Designing a minibinder against a Halobacteriales arginine decarboxylase

The target was arginine decarboxylase from Halobacteriales, possibly a single domain of it, with this sequence: MGQIRIVWGTGTGPTELAAYDAALRDANVHNYNLIPLSSVIPPEVPIKEVGSAPDLGTHGSGLYVVEASETATTGTVAATLAWARSTSGYGIFYEAAGNSSAEQITSHALTGINHGIAQRDNEFASPVTQSKQLDVEQTGDTAGAVVVLAVYGEGIDLIQNNS

The starting design was a 76-residue minibinder: MVEVRRAGDRVAIVDEGSGELLVVVEREEDGRVWPLLSKAMDGRTDELVRAVLEAAREEFADDPEALRAVEEFVRF

This is the structural model for those sequences.
Amino acid sequence: MGQIRIVWGTGTGPTELAAYDAALRDANVHNYNLIPLSSVIPPEVPIKEVGSAPDLGTHGSGLYVVEASETATTGTVAATLAWARSTSGYGIFYEAAGNSSAEQITSHALTGINHGIAQRDNEFASPVTQSKQLDVEQTGDTAGAVVVLAVYGEGIDLIQNNS
Amino acid sequence: MVEVRRAGDRVAIVDEGSGELLVVVEREEDGRVWPLLSKAMDGRTDELVRAVLEAAREEFADDPEALRAVEEFVRF
């Protein structure tokens, strides 16, 4: 369990949701229920940029994620995760996405994470980024999507909401 | 305002009204505590934070390392 994996993908399809599902498939996380986390990174957990995580356990499991994603039917779509770890061991992600180039979205993500760093008393290492873009009009399909996710650990059984 | 749910070595603090996860505390096989903070905690009020911390203090009364980890994580 004790790792965070950065995965990413692009996808296309006849609808934005179909393109999004294809982007998740490209990252090999399409058969899981994504559970969104706050962008805080626990101490002593390694972060590995792997692109795809093919061994996450039983399909239909929950995955804890921080997600940058965007879909579009025209133009360029991009997503960036930025992250930085403090000397205390805790860290933060900043997720950004939009209907723009990866360069523009990454600049936005860096602005955001540097603001988050400035709001904290800890010393941080320089932020690291990972991004993807897709030029939708060059795909020959109606819609495109990009995803960049931080996946915390592996698939887990969902806790039932019946008390 | 919040309730605690347990599944094996995993403890979740959930919003009673919505049933959404707020904090999950997972203990690794090596004994390390890994708190996870749900996105539902973004924009949290002081009232919600106090309720979460009160539930954590009660649940982890005999586990000071887990309690400290939750308190630090929620405030980071």
């Amino acid at each position: 369990m004790g790792q965070i994996r950065i995965v990413w993908g692009t996808g296309t399809g006849p609808t934005e949701l179909a393109a999004y599902d294809a982007a998740l498939r490209d990252a090999n996380v399409h058969n899981y229920n994504l559970i969104p986390l706050s962008s805080v990174i626990p101490p002593e957990v390694p972060i590995k940029e792997v692109g795809s995580a093919p061994d996450l356990g039983t399909h239909g499991s929950g995955l804890y994620v921080v997600e940058a994603s965007e879909t579009a039917t025209t133009g360029t779509v991009a997503a960036t995760l930025a992250w930085a770890r403090s000397t205390s061991g805790y860290g933060i992600f900043y997720e950004a996405a939009g209907n723009s180039s990866a360069e523009q979205i990454t600049s936005h993500a860096l602005t955001g994470i540097n603001h988050g760093i400035a709001q904290r008393d800890n010393e941080f290492a320089s932020p690291v980024t990972q991004s993807k873009q897709l030029d939708v009009e060059q795909t020959g399909d109606t819609a495109g999507a990009v995803v960049v996710l931080a996946v915390y650990g592996e698939g887990i059984d969902l806790i039932q909401n019946n008390s | 305002m919040v309730e605690v749910r347990r599944a094996g070595d995993r403890v979740a603090i959930v919003d009673e009204g919505s049933g959404e996860l707020l904090v999950v505390v997972e203990r690794e096989e090596d004994g390390r505590v890994w708190p996870l903070l749900s996105k539902a905690m973004d924009g949290r009020t002081d009232e919600l934070v106090r309720a979460v911390l009160e539930a954590a203090r009660e649940e982890f009364a005999d586990d000071p390392e887990a309690l400290r980890a939750v308190e630090e994580f929620v405030r980071f």

The site combined target strand residues, including P36, Y64, Y90, I92 and Y152, with loops carrying M1, L37, S38, V40, P42, R120 and the stretch from I156 to N161. The binder met it with strands, loops and the end of its second helix. Every structure and outcome here was computed, and none was tested by experiment. Each design was made from the best one so far, the current lead, and compared with it.

We began with three mutations together: R to F at position 10, L to W at position 21 and S to I at position 38. The binder's R10 had rested against target I156 and I159 and hydrogen-bonded to the backbone of D157. Its L21 had no consistent partner, and its S38 only grazed target P36, L37 and S38. The result was a large predicted loss. The complex could not be modelled reliably, so there were no new contacts to read and no way to divide the blame.

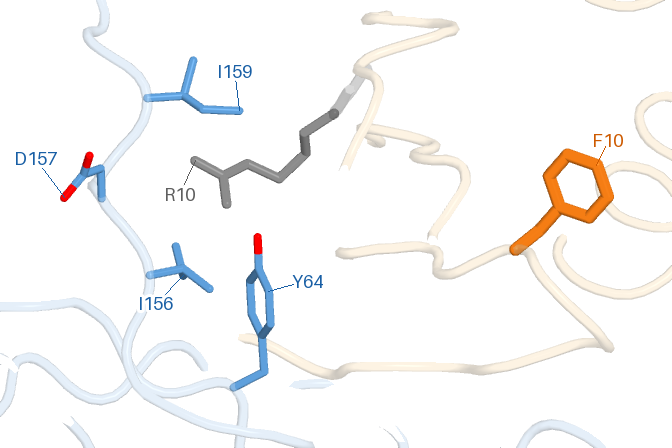
R to F at position 10, overlaid on the earlier design's pose near target Y64, I156, D157 and I159, with the old side chain gray, the new one orange and target residues blue. Here and below, any dashes link polar atoms that lie close in one sampled model; the discussion ignores those that don't recur across predictions.

Next came F to M at position 76, the binder's last residue. The ring had nestled among target V40, Y90, G91, I92, R120 and F124, while its backbone hydrogen-bonded to R120. Computed binding went down, and no dependable binding arrangement emerged. Methionine is hydrophobic too, so this pocket probably wanted the broad, rigid shape of a ring as well as its greasiness.

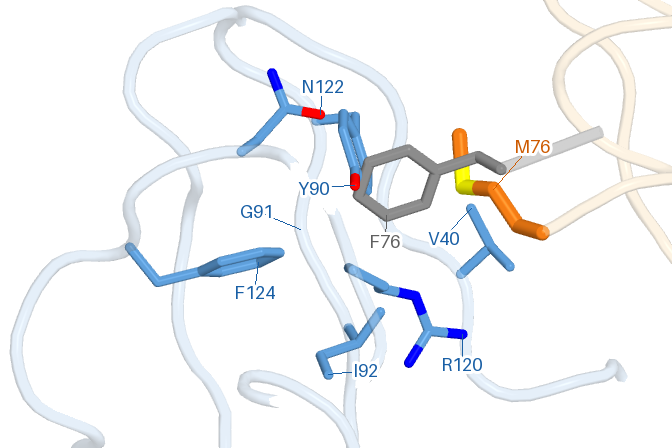
F to M at position 76, with target V40, Y90, I92, R120 and F124.

Another design changed W to E at position 34, in the binder's fourth strand, where the tryptophan had lain against target M1, G2, P42 and V45. This was expected to reduce affinity sharply. The binder's placement became uncertain, plausibly because a small, charged side chain was a poor cover for that largely nonpolar patch.

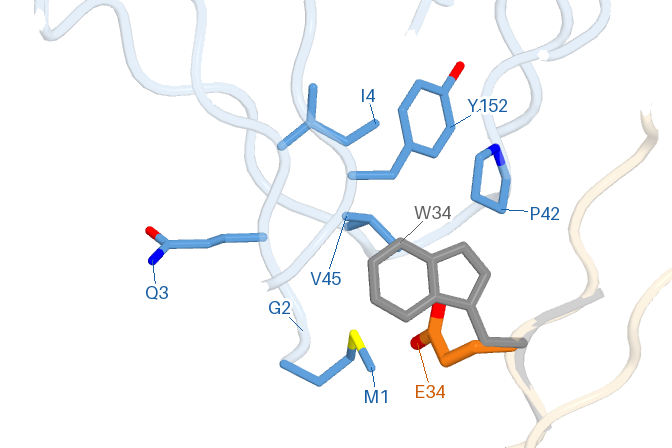
W to E at position 34, overlaid on the earlier design's pose beside target M1, G2, P42 and V45.

We then saw R to M at position 10, F to L at position 73 and F to L at position 76. Alongside the contacts of binder R10 and F76 already described, F73 in the second helix had touched target V40, I41, P42 and Y90. The design was expected to be a weaker binder, and again gave no trustworthy complex. Losing the terminal ring may have contributed, though nothing separated the three mutations.

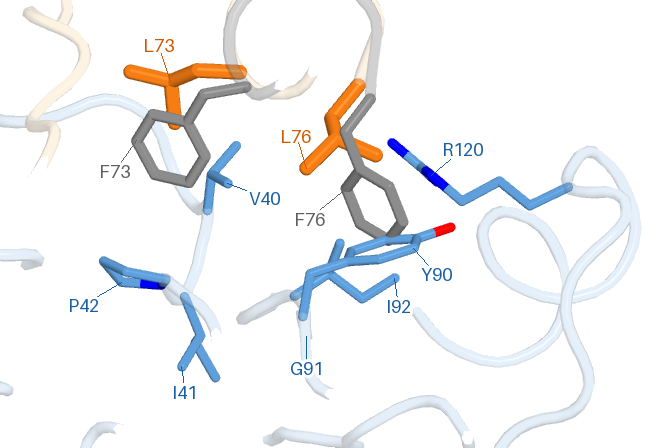
F to L at positions 73 and 76, with target V40, P42, Y90, I92 and R120.

The following design had only F to I at position 73, replacing the ring that met target V40, I41, P42 and Y90. It brought a large predicted gain and became the current lead. The isoleucine kept only V40 and Y90, but the binder's P35 now reached target P42. A more compact side chain may have let the neighboring strand settle closer.

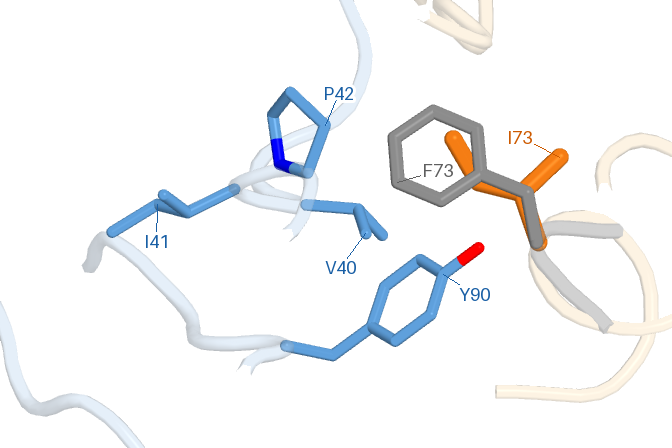
F to I at position 73, with target V40, I41, P42 and Y90.

On that background came R to K at position 32, W to K at position 34 and F to R at position 76. In the current lead, R32 hydrogen-bonded to the backbone of target E44, W34 touched target G2 and V45, and F76 filled its pocket. The modelled interface deteriorated badly, leaving no credible arrangement to inspect. Trading two aromatic contacts for charges was a likely cause, although the individual effects were unknown.

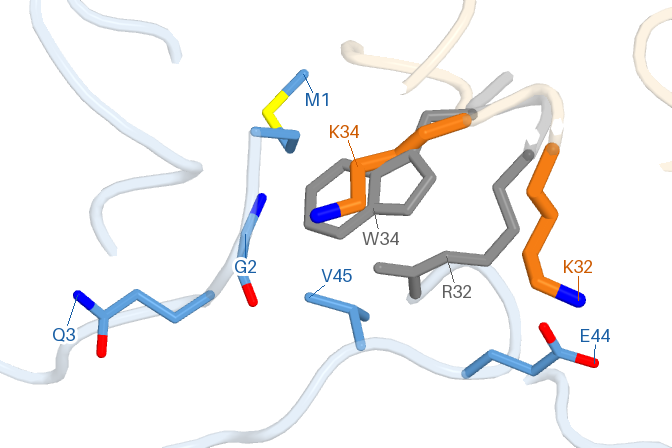
W to K at position 34 and R to K at position 32, overlaid on the earlier design's pose near target G2, E44 and V45.

The mutation E to Y at position 20 altered a binder loop residue with no regular target contact. Computed binding fell. The tyrosine found no lasting partner either, and elsewhere binder R32 lost its hydrogen bond to target E44. The local contacts did not explain this result.

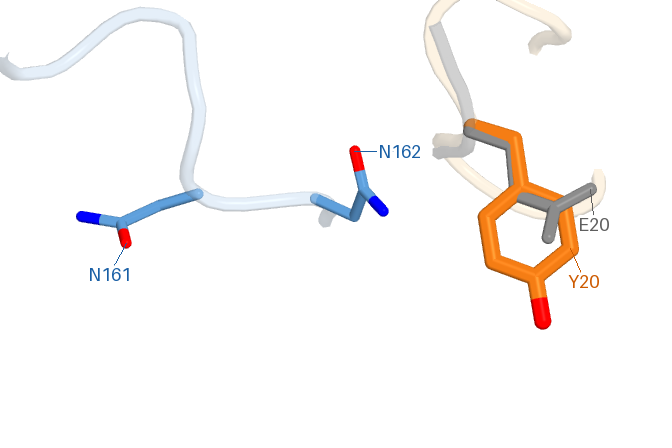
E to Y at position 20, with target N161 and N162.

Then came S to G at position 38, in the loop after the binder's fourth strand, where serine had just brushed target P36, L37 and S38. The modelled interface improved, and this became the current lead. Glycine made the same faint contacts, while binder L21 now leaned on target Y64. Removing the side chain may have relieved crowding or allowed a more comfortable backbone turn.

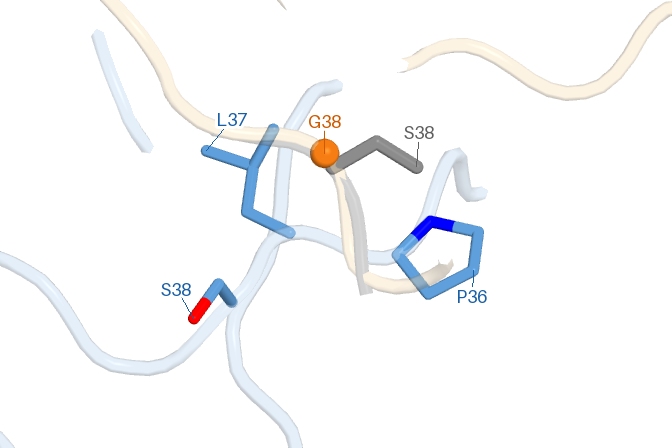
S to G at position 38, with target P36, L37 and S38.

The next design combined A to H at position 7, E to M at position 26 and W to F at position 34. Among these strand residues, A7 had scarcely reached target Q160, E26 had no stable contact, and W34 had covered target M1, G2, P42 and V45. The combination was expected to enhance affinity, and all three were carried forward in the current lead.

The binder's H7 hydrogen-bonded to the backbone of target I159 and rested on Q160, M26 lay against target M1 and Y64, and F34 retained target M1 and V45. In addition, binder R10 gained a hydrogen bond to target Y64, and binder L36 reached target P42. Better nonpolar coverage and new hydrogen bonds could both have helped, but no single mutation could take the credit.

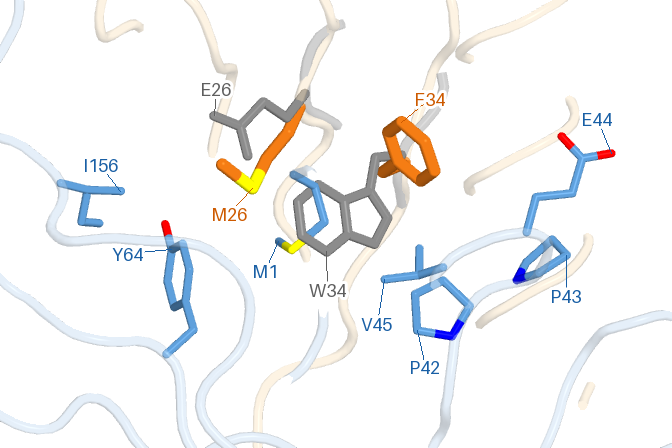
W to F at position 34 and E to M at position 26, with target M1, P42, V45 and Y64.

Now we had R to V at position 6, G to Y at position 38 and I to V at position 73. Binder R6 had paired backbone to backbone with target N161, G38 had skimmed target residues 36 to 38, and I73 had met target V40 and Y90. Computed binding dropped steeply. V73 kept those partners, but V6 lost its hold. Y38 pressed against target I35 and Y64 and hydrogen-bonded to the latter, while binder L21 lost Y64. Either the missing backbone bond or the added bulk might have been responsible.

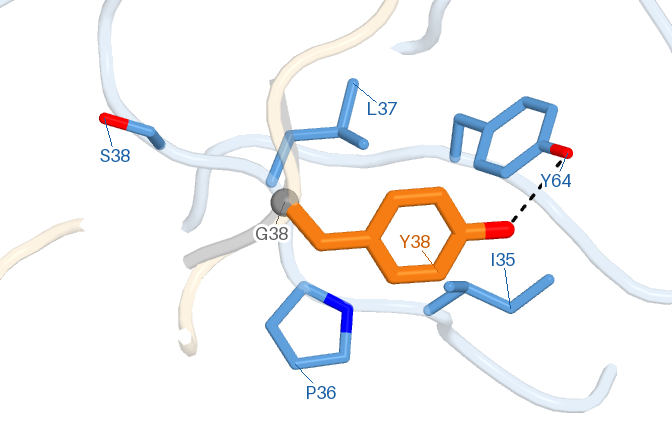
G to Y at position 38, with target I35, P36, L37, S38 and Y64.

A single mutation followed, L to E at position 37. This binder strand residue had rested on target S38 and shared a backbone hydrogen bond with it. The design was expected to be a much weaker binder. The glutamate hydrogen-bonded to target S38 and to the backbones of S38 and S39, but the binder shifted, the backbone pairing disappeared, and binder R10 lost its bonds to target Y64 and D157. The new polar contacts apparently came at the cost of the wider fit.

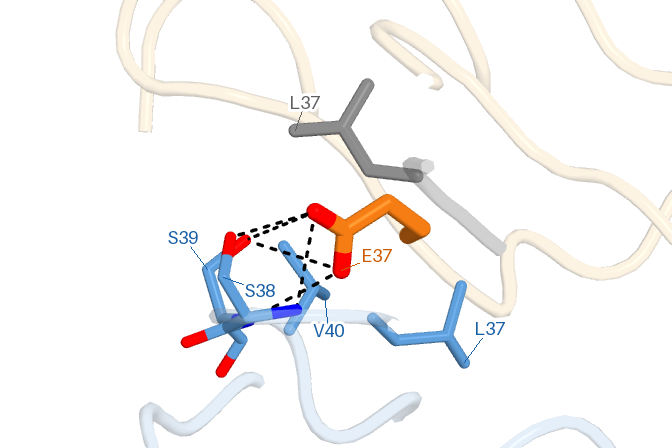
L to E at position 37, with target L37, S38, S39 and V40.

Another design joined R to Y at position 6, E to V at position 28 and F to Y at position 76. Binder R6 had bonded to the backbone of target N161, E28 had touched target M1 and bonded to its backbone, and F76 had occupied the pocket by target I92 and F124. There was a large predicted loss. Y6 preserved the backbone bond, but V28 hardly reached M1. Y76 kept target V40 and Y90 and bonded to the Y90 backbone, yet lost G91, I92, R120 and F124. Its hydroxyl may not have suited the pocket, though the lost M1 bond could also have mattered.

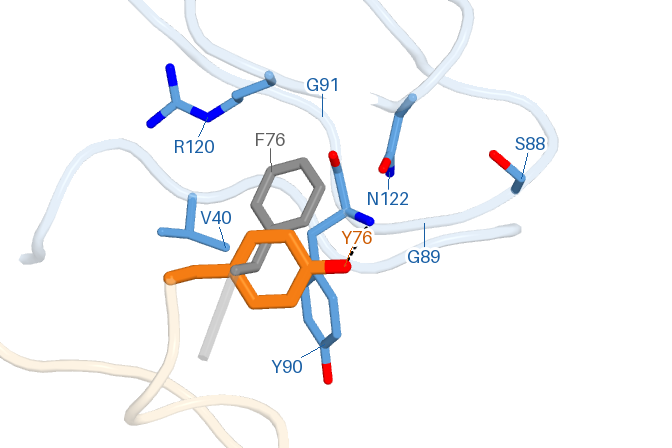
F to Y at position 76, with target V40, Y90, G91 and R120.

Next were R to L at position 10, L to K at position 36 and G to T at position 38. Binder R10 had bonded to target Y64 and D157 and touched I156, L36 had sat among target M1, L37, P42, Y64 and Y152, and G38 had made only glancing contact. The modelled interface deteriorated severely. L10 retained only I156, K36 only Y64 and Y152, and T38 touched target L37. A charge in that hydrophobic cluster was a plausible culprit, but it was not isolated.

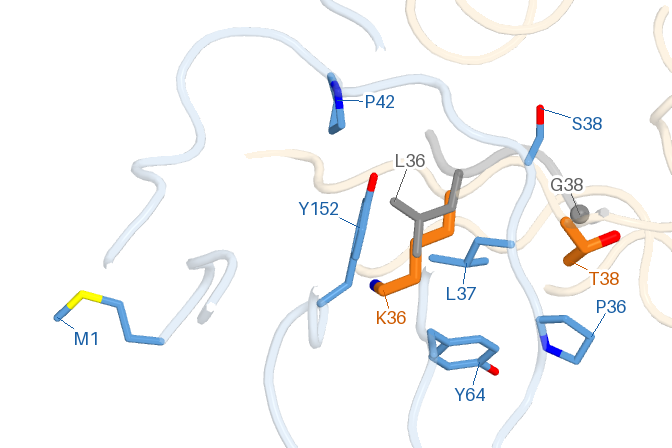
L to K at position 36 and G to T at position 38, with target M1, L37, P42, Y64 and Y152.

The mutation G to Y at position 38 then appeared alone, replacing the glycine that skimmed target P36, L37 and S38. It was expected to reduce affinity greatly. Once more the tyrosine met target I35 and bonded to Y64, while binder L21 lost Y64, H7 lost target Q160 and R10 lost target I156. So this mutation sufficed for a large predicted loss despite its new contacts, probably because its bulk disturbed the surrounding fit.

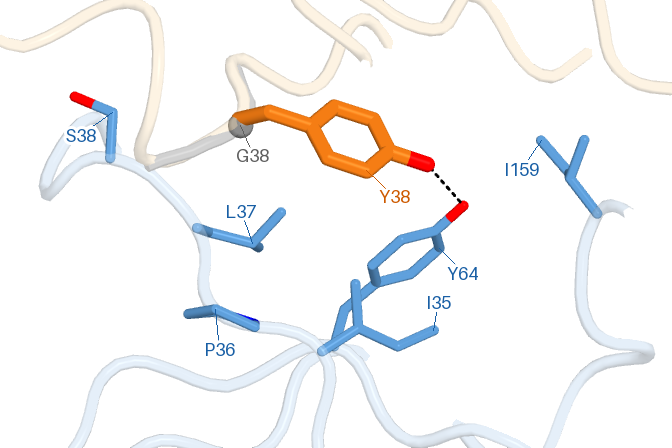
G to Y at position 38, with target I35, P36, Y64 and I159.

In the second helix, E to A at position 72 replaced a side chain that both touched and hydrogen-bonded to target Y90. Computed binding was essentially unchanged, and the current lead stayed. Alanine still touched Y90, suggesting that the hydrogen bond had added little, perhaps because water could serve as well.

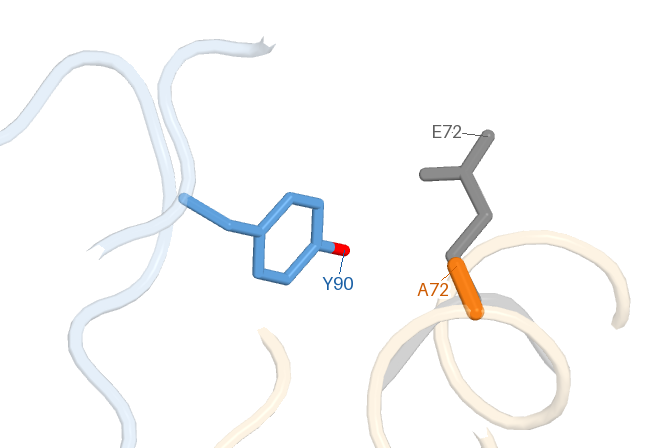
E to A at position 72, with target Y90.

We also had R to Q at position 10, where arginine had touched target I156 and bonded to Y64 and the D157 backbone. The modelled interface was about as good as before, so the arginine was retained. Glutamine kept Y64 and I156, added I159 and gave up D157, which binder H7 now bonded to instead. A positive charge seemed unnecessary here.

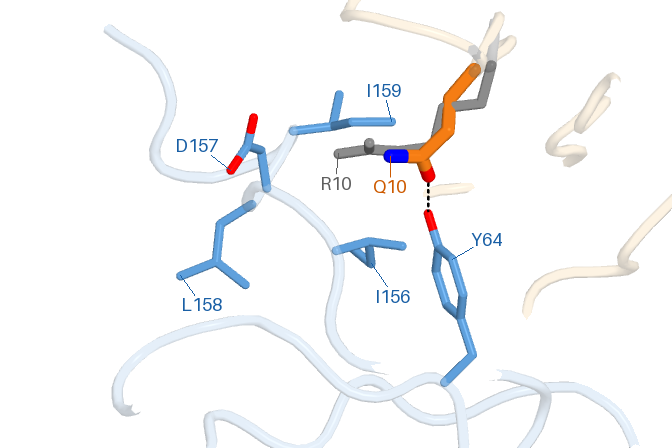
R to Q at position 10, with target Y64, I156, D157 and I159.

Then came F to R at position 76 by itself, exchanging the ring held among target V40, Y90, G91, I92, R120 and F124. The design was expected to bind more weakly. Arginine barely reached V40, Y90 and R120, and binder E72 also lost target Y90. A flexible, charged side chain likely fitted poorly in a hydrophobic pocket already bordered by an arginine.

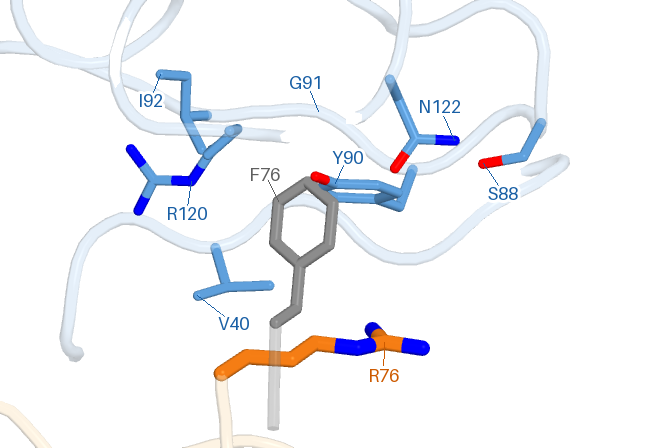
F to R at position 76, with target V40, Y90, I92 and R120.

A further design carried P to V at position 35, L to S at position 36 and K to F at position 39. Binder P35 had rested on target P42, and L36 had filled the cluster around target Y64 and Y152. Binder K39 had touched target P36 and L37, bonded to the P36 backbone and formed a salt bridge with target E95. Computed binding went far down. V35 only grazed P42, S36 kept just target L37, and F39 retained its local contacts without the salt bridge. Lost packing and lost charge pairing probably shared the responsibility.

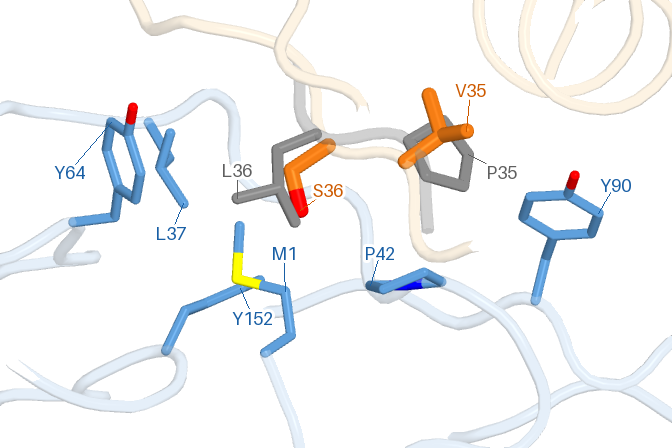
L to S at position 36 and P to V at position 35, with target L37, P42, Y64 and Y152.

The best design overall therefore carried A to H at position 7, E to M at position 26, W to F at position 34, S to G at position 38 and F to I at position 73. Its interface was confidently modelled and represented a large predicted gain over the start. Its sequence was: MVEVRRHGDRVAIVDEGSGELLVVVMREEDGRVFPLLGKAMDGRTDELVRAVLEAAREEFADDPEALRAVEEIVRF

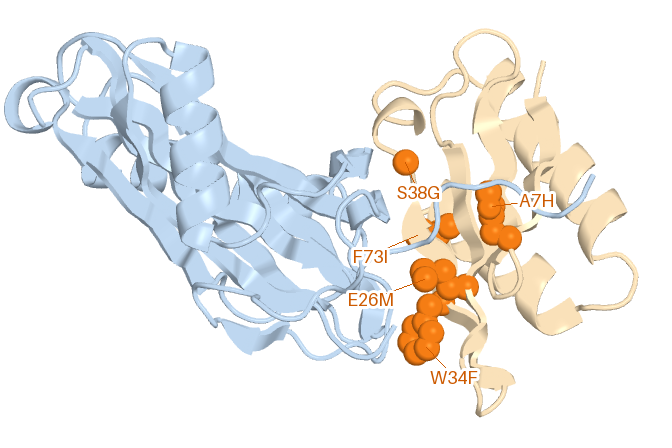
The whole final complex, with the target pale blue, the binder pale orange and side chains that differ from the start as orange spheres.

So what did this target want from a binder? The predictions favored phenylalanine at binder position 76, in the pocket of target V40, Y90, I92 and F124, with a compact isoleucine nearby at 73. They favored nonpolar cover around target M1, P42, V45 and Y64, supplied by an aromatic residue at binder position 34 together with M26 and L36, although those last two were only changed alongside other mutations. Along target residues 36 to 38, they favored backbone pairing through binder L37 and K39, with glycine between them. The best design also kept the salt bridge from binder K39 to target E95 and the hydrogen bond from binder H7 to target I159, neither tested alone.

There was some freedom at binder position 10, which accepted glutamine, and at 72, which accepted alanine. What the predictions argued against was replacing the terminal phenylalanine, putting an acidic side chain at binder position 34 or 37, and adding bulk at 38, even when the new side chain made hydrogen bonds of its own.